# Fitting an antibody Fv to an acidic face of NGK_1136

The site on NGK_1136, a nucleoid-associated protein from Neisseria gonorrhoeae, posed a problem of mixed chemistry. Its helices carried many aspartates and glutamates, interspersed with leucine and methionine. Carboxylates are costly to strip of water, so a binder had to offer them polar partners while covering the nonpolar surface between them.

Target sequence: MFGKAGLGGLMKQAQQMQENMKKAQAKLAETEIEGEAGNGLVKITMTCAHEVRKIDISPDLIQEAADDKEMLEDLILAALKSARGKAEETANKTMGAFTQDLPPGVGDFFR

Starting Fv: VH: QITLKESGPTLVKPTQTLTLTCTFSGFKFNNALSRISWIRQPPGKALEWLALINGKDDKYNNPSLKSRLTVTKDTSKNQVVLTMTNMDPVDTATYYCAREFFLGAFKYWGQGTLVTVSS VL: DIQMTQSPSSLSTSVGDRVTITCRASQGIDNHLAWYQQKPGKAPKLLIYETSDLLSGVASRFSGSGSGTDFTFTISSLQPEDVATYFCQQGDDNTATFGQGTKLEIK

Here is the predicted structure of the unmutated complex.
Amino acid sequence: MFGKAGLGGLMKQAQQMQENMKKAQAKLAETEIEGEAGNGLVKITMTCAHEVRKIDISPDLIQEAADDKEMLEDLILAALKSARGKAEETANKTMGAFTQDLPPGVGDFFR
Amino acid sequence: QITLKESGPTLVKPTQTLTLTCTFSGFKFNNALSRISWIRQPPGKALEWLALINGKDDKYNNPSLKSRLTVTKDTSKNQVVLTMTNMDPVDTATYYCAREFFLGAFKYWGQGTLVTVSS
Amino acid sequence: DIQMTQSPSSLSTSVGDRVTITCRASQGIDNHLAWYQQKPGKAPKLLIYETSDLLSGVASRFSGSGSGTDFTFTISSLQPEDVATYFCQQGDDNTATFGQGTKLEIK
């Protein structure tokens, strides 16, 4: 039950970690990333809380899509997958920084 | 809605020139993102990419066959034409035209036409 | 000139089994890799583009992964209608190269 810093010190460390995690989550909700597909033909801006803020579609792709709606739809889906992957990667890196002071092995629980 | 169909001779003699026509419908072939390729497959063997042309008339040939291949288009007829010189029995294959879905992936294929090179 | 090497060249397995086919590029191609299914007498059918993106209407049991030079195609649970030849294809800006194919059969 009593660790290195005793029970009172352990609870204070846990409280500080919780406060730092809340600040990181609030910052992630403001952090924008850009996913893309088709070498930039579709670009999607998304926050690391997965809110889509902007979709940018090349005029050339719009012209081609008049004859191939599925191509546009699939490229938008691919750009969304790209954006979500980057948002998750950024969130994992940010939240991973809060595990650097934990006992060995505990950081794997945040993966 | 998007279709492609190959046409041309099915039998060619060695040393002759092969001319194949790809007739397409369901899209306008007028920008650089619209790309049509010729691809062949010898019986029981791997596919081999031959050439491409885009809606802005940029053209690219397989380097191993470059001097033998010419690709042209006639957008008023919805056609892309492959010309291949000095045919040899090893060129016996099913010839396809295909339209890219986007950069380098071929979603739309013609049915193919078998071309036999024999005396 | 980029060469694509597939493994295995043929595979015989049972309905419901997991199927794995690999494709290796002779140099890095980032994620510009597609997978096709071809049945006898028919044109190839695109299943997957850009390594892992499933084309609309393709069954979810098909998947792709990898990057750089090493790529994997998976059928999570083989169905009778999946008997076909499968091949990978790299597509850079102005060329394309196909793997030699993997013939998939049910024993």

All structures were computed models of the complex, and all binding outcomes were predicted from them rather than measured. Numbering is sequential along each chain and follows no antibody scheme. Binder residues are marked VH or VL, and unmarked residues belong to the target. Each mutant was built on and compared with the reference, the best design up to that point.

## Mutant 1

VH glycine 26 was mutated to asparagine, VH lysine 28 to alanine and VL aspartate 53 to tyrosine. In CDR-H1, VH Gly26 had grazed Asp67 and VH Lys28 had made a backbone hydrogen bond to it. In CDR-L2, VL Asp53 had lightly touched Ala78 and Lys81.

Once these mutations were introduced, predicted binding became weaker. The complex could not be modelled reliably, leaving the cause unknown.

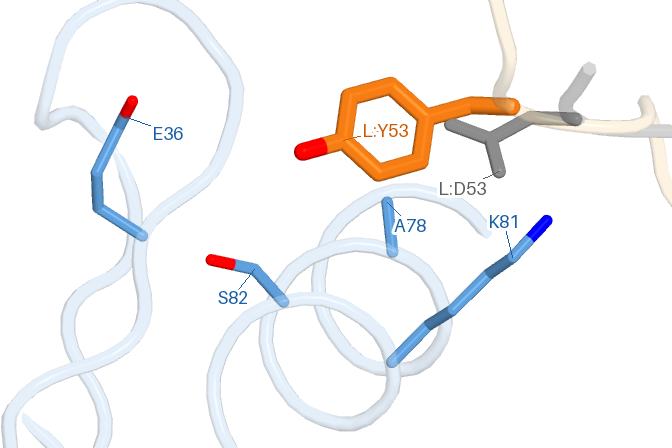
VL aspartate 53 to tyrosine near Ala78 and Lys81, with the old side chain gray, the new one orange and target residues blue. The close-ups each come from a single predicted structure, whose polar contacts are dashed; only those that persist from model to model count as bonds in the text.

## Mutant 2

VL aspartate 53, at the edge of Ala78 and Lys81, was mutated to glutamine. Against the reference, this was predicted to leave binding about unchanged. The glutamine rested on Ala78 and VH Phe101 gained contact with Glu70, apparently to little effect. The starting Fv remained the reference.

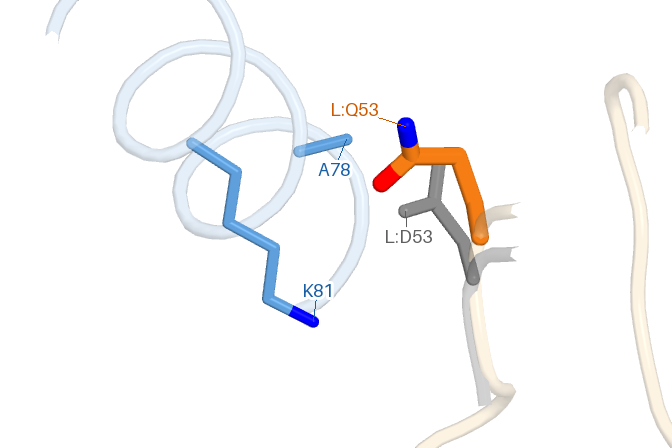
VL aspartate 53 to glutamine, with Ala78 and Lys81.

## Mutant 3

VH lysine 28 was mutated to threonine, VH asparagine 31 to tyrosine and VH phenylalanine 101 to methionine. VH Lys28 had bonded to Asp67 through its backbone, VH Asn31 had skimmed Asp60, Gln63 and Glu64, and VH Phe101 in CDR-H3 had lain against Met71 and Asp74.

For this mutant, computed association was disfavored relative to the reference. No dependable binding geometry emerged, and no single mutation could be blamed.

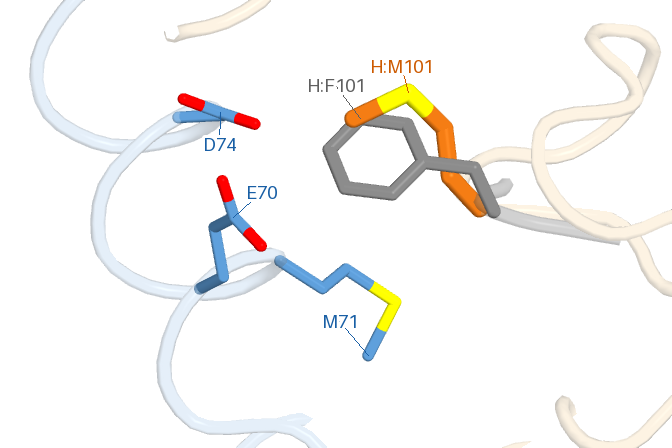
VH phenylalanine 101 to methionine, with Glu70, Met71 and Asp74.

## Mutant 4

VH lysine 107 was mutated to tyrosine, VL histidine 32 to serine and VL serine 56 to asparagine. The old residues had, respectively, formed a salt bridge with Glu70, brushed Asn39 and hydrogen-bonded to Asp74.

With these mutations, predicted binding got worse, and the placement of the Fv was uncertain. Removing a positive charge beside an acidic helix may have contributed.

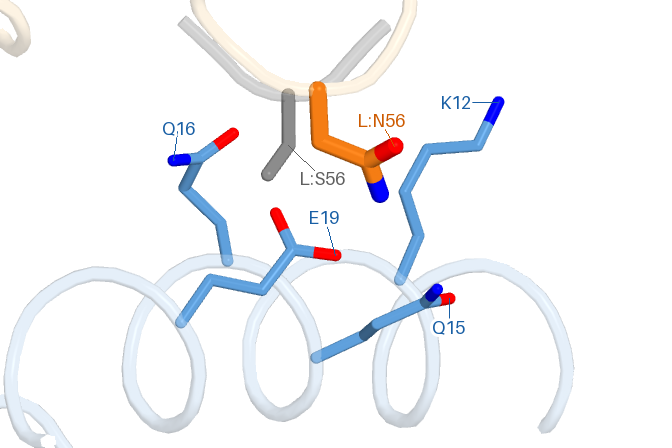
VL serine 56 to asparagine, with the old binder overlaid on the new pose near Lys12, Gln15, Gln16 and Glu19.

## Mutant 5

VH leucine 103, a CDR-H3 residue in marginal contact with Asn39, was mutated to threonine. Once this was introduced, the Fv became a tighter predicted binder and the new reference. The threonine only grazed Gly38 and Leu75, so its contacts did not explain the gain.

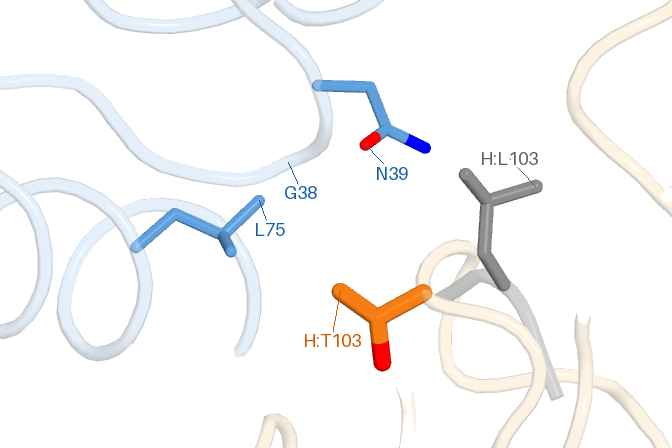
VH leucine 103 to threonine, with Gly38, Asn39 and Leu75.

## Mutant 6

VH glycine 26 was mutated to asparagine, VH phenylalanine 101 to methionine and VL aspartate 53 to tryptophan. VH Gly26 had brushed Asp67, VH Phe101 had covered Met71 and Asp74, and in this reference VL Asp53 had formed a salt bridge with Lys81.

Against the reference, the set was predicted to give a poorer binder. The tryptophan spread over Leu77, Ala78 and Lys81, but the asparagine and methionine made only faint contact. VL Ser52 and VL Ser56 lost their hydrogen bonds to Lys81 and Asp74. These losses, with the missing Lys81 salt bridge, may have outweighed gains such as a bridge from VH Lys107 to Asp74.

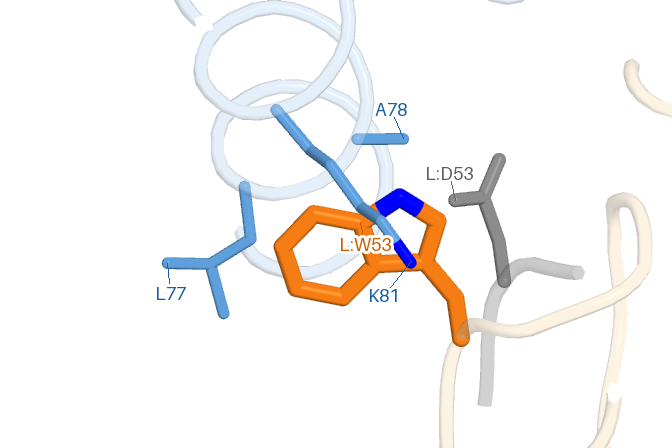
VL aspartate 53 to tryptophan, with Leu77, Ala78 and Lys81.

## Mutant 7

VH lysine 28 was mutated to serine, VH glutamate 100 to leucine and VH phenylalanine 101 to threonine. The lysine backbone had bonded to Asp67, the glutamate had lacked a lasting target contact, and the phenylalanine had covered Met71 and Asp74.

Modelled association was disfavored relative to the reference. Without a trustworthy structure, the reason stayed open.

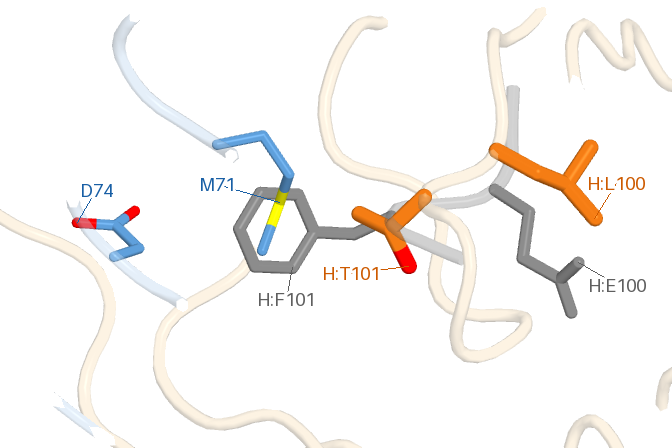
VH phenylalanine 101 to threonine and VH glutamate 100 to leucine, with Met71 and Asp74.

## Mutant 8

VH phenylalanine 101, which lay on Met71 and Asp74, was mutated to threonine alone. Predicted binding stayed about where it was, and the reference was kept. The threonine still met Met71, as VL Tyr49 and VL Leu55 now did, which suggested that neighbors could compensate for the ring.

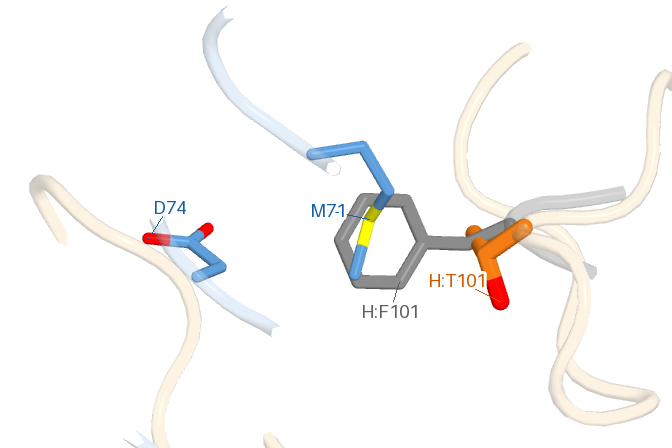
VH phenylalanine 101 to threonine, with Met71 and Asp74.

## Mutant 9

VH alanine 32 was mutated to proline, VH phenylalanine 101 to threonine and VL aspartate 53 to asparagine. The alanine had made no persistent contact, the phenylalanine had covered Met71 and Asp74, and the aspartate had paired with Lys81.

Once these were introduced, predicted binding became tighter, and all three were carried forward. VH Pro32 grazed Asp60, VH Thr101 met Met71 and VL Asn53 rested on Ala78. VH Leu33 also reached Leu61, and VL His32 reached Asn39. Proline may have stiffened CDR-H1 in a useful shape, though its effect was not isolated.

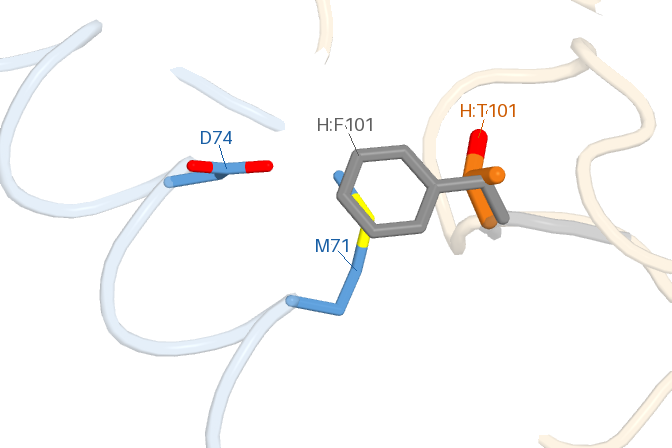
VH phenylalanine 101 to threonine beside Met71 and Asp74.

## Mutant 10

VH asparagine 30 was mutated to threonine, VH asparagine 31 to lysine and VH glutamate 100 to leucine. Both asparagines had hydrogen-bonded to Gln63. VH Asn31 had also bonded to the Asp60 backbone and leaned on Asp60 and Glu64, while VH Glu100 had no regular target partner.

Against the reference, this was predicted to leave a poorer binder. The lysine kept a bond to Gln63, but the threonine disengaged and the leucine merely brushed Met71. Losing the VH Asn30 bond or altering CDR-H3 may have been responsible.

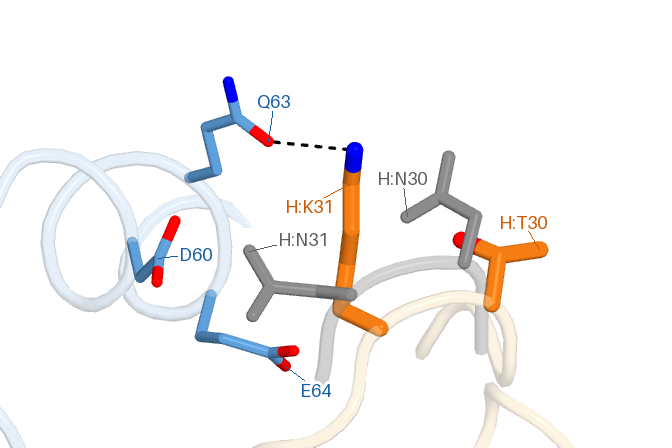
VH asparagine 31 to lysine and VH asparagine 30 to threonine, with Asp60, Gln63 and Glu64.

## Mutant 11

VH lysine 28 was mutated to serine, VH asparagine 31 to proline and VH phenylalanine 102 to glycine. The lysine backbone had bonded to Asp67, and the asparagine to Asp60 and Gln63. The phenylalanine had nestled among Leu61, Glu64, Met71 and Leu75.

Predicted association was disfavored relative to the reference. The serine kept the backbone bond, the proline touched Gln63 and Glu64 without hydrogen bonding, and the glycine scarcely reached Leu41. VH Thr101 also left Met71. Uncovering the nonpolar patch with nothing to replace the ring was a plausible cost.

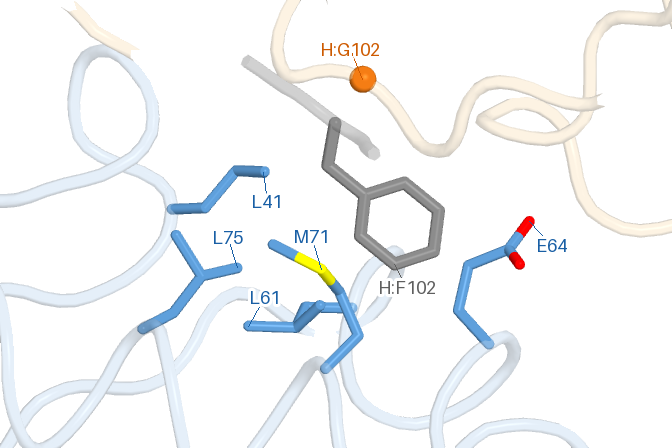
VH phenylalanine 102 to glycine, with Leu41, Leu61, Glu64, Met71 and Leu75.

## Mutant 12

VH lysine 28, whose backbone bonded to Asp67, was mutated to serine alone. Computed binding stayed roughly where it was, and the mutation was not kept. The bond survived, presumably because it did not need the lysine side chain.

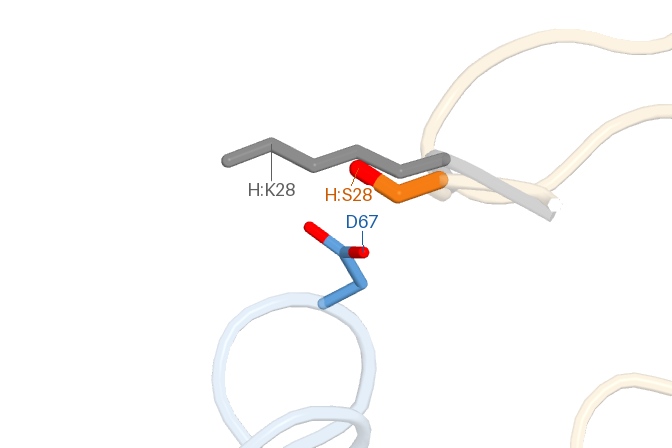
VH lysine 28 to serine, with Asp67.

## Mutant 13

VH asparagine 31, hydrogen-bonded to Gln63 and the Asp60 backbone, was mutated to tyrosine. Once this was introduced, predicted binding probably became weaker, and the reference stood. The ring lay against Gln63 and Glu64 without either bond, and its bulk may have suited this polar spot poorly.

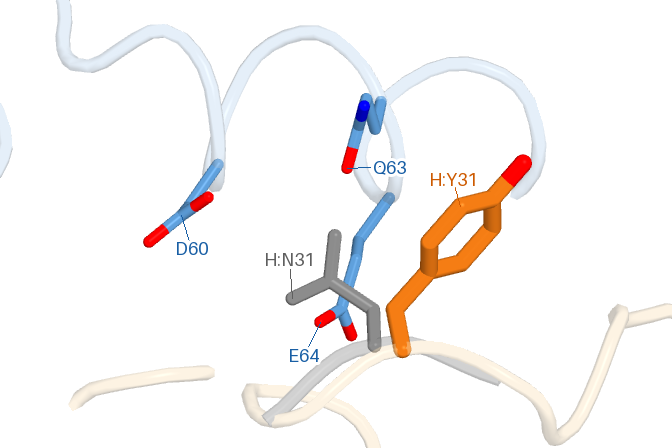
VH asparagine 31 to tyrosine, with Asp60, Gln63 and Glu64.

## Mutant 14

VH asparagine 31, with the same bonds to Asp60 and Gln63, was mutated to lysine. This was predicted to leave binding essentially unchanged, so the reference was retained. The lysine lay on Glu64, while both hydrogen bonds and the VH Arg99 bridge to Glu64 disappeared. The added positive charge and new backbone bonds from VH Leu33 and VH Ser34 to Glu64 may have compensated.

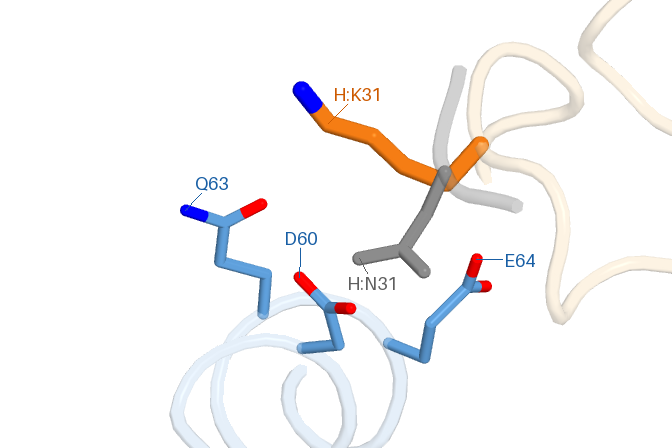
VH asparagine 31 to lysine, with Asp60, Gln63 and Glu64.

## Mutant 15

VH phenylalanine 102 was mutated to glycine, VH threonine 103 to isoleucine and VL serine 52 to aspartate. The phenylalanine had sat among Leu61, Glu64, Met71 and Leu75, the threonine had grazed Gly38 and Leu75, and the serine had made no consistent contact.

For this mutant, predicted association was favored over the reference, which it replaced. VH Gly102 only skimmed Gly38 and Leu41, but VH Ile103 took over Met71 and Leu75. VL Asp52 formed a salt bridge and a backbone hydrogen bond with Lys81. The replacement packing and new charge pair likely offset the lost ring, although their shares could not be separated.

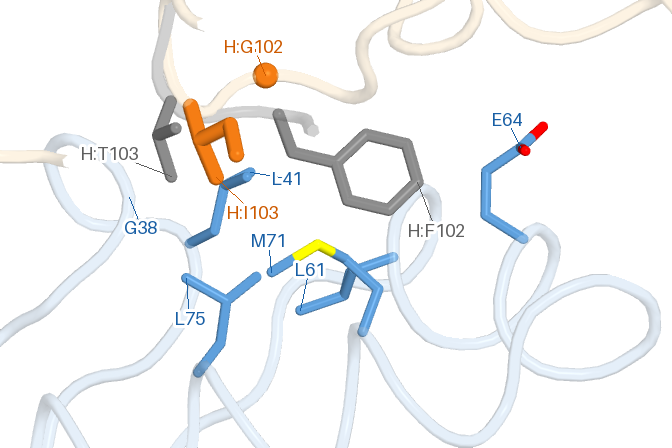
VH phenylalanine 102 to glycine and VH threonine 103 to isoleucine, with Gly38, Leu41, Met71 and Leu75.

## The resulting design

Mutant 15 was the best overall and was predicted to bind far better than the starting Fv, with moderate confidence in its modelled interface. It carried VH Pro32, VH Thr101, VH Gly102, VH Ile103, VL Asp52 and VL Asn53.

Final Fv: VH: QITLKESGPTLVKPTQTLTLTCTFSGFKFNNPLSRISWIRQPPGKALEWLALINGKDDKYNNPSLKSRLTVTKDTSKNQVVLTMTNMDPVDTATYYCARETGIGAFKYWGQGTLVTVSS VL: DIQMTQSPSSLSTSVGDRVTITCRASQGIDNHLAWYQQKPGKAPKLLIYETDNLLSGVASRFSGSGSGTDFTFTISSLQPEDVATYFCQQGDDNTATFGQGTKLEIK

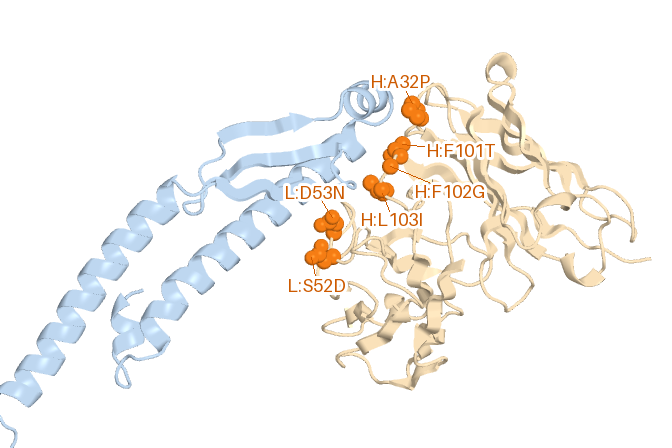
The whole final complex, with the target pale blue, the binder pale orange and side chains that differ from the start as orange spheres.

## What the target asked of a binder

The predictions favored designs that met the acidic helices with cations and hydrogen-bond donors. VH Arg99 paired with Glu64 and Asp68, VH Lys107 with Glu70, VH Tyr108 with Asp68 and VL Ser56 with Asp74, although none was tested alone. At VH position 28 the backbone made the bond, and serine served as well as lysine. VH position 31 accepted asparagine or lysine. Opposite the basic Lys81, the best design placed an acid, VL Asp52.

The favored designs also covered the nonpolar surface, ultimately with VH Leu33 on Leu41 and Leu61, and VH Ile103 and VL Tyr49 on Met71 and Leu75. Aromatic rings at VH positions 101 and 102 were dispensable when neighbors took over their packing. The predictions argued against leaving that patch bare, and probably against tyrosine at VH position 31. Large aromatics at VL position 53 and leucine at VH position 100 also warranted caution, though they appeared only in combinations predicted to bind worse.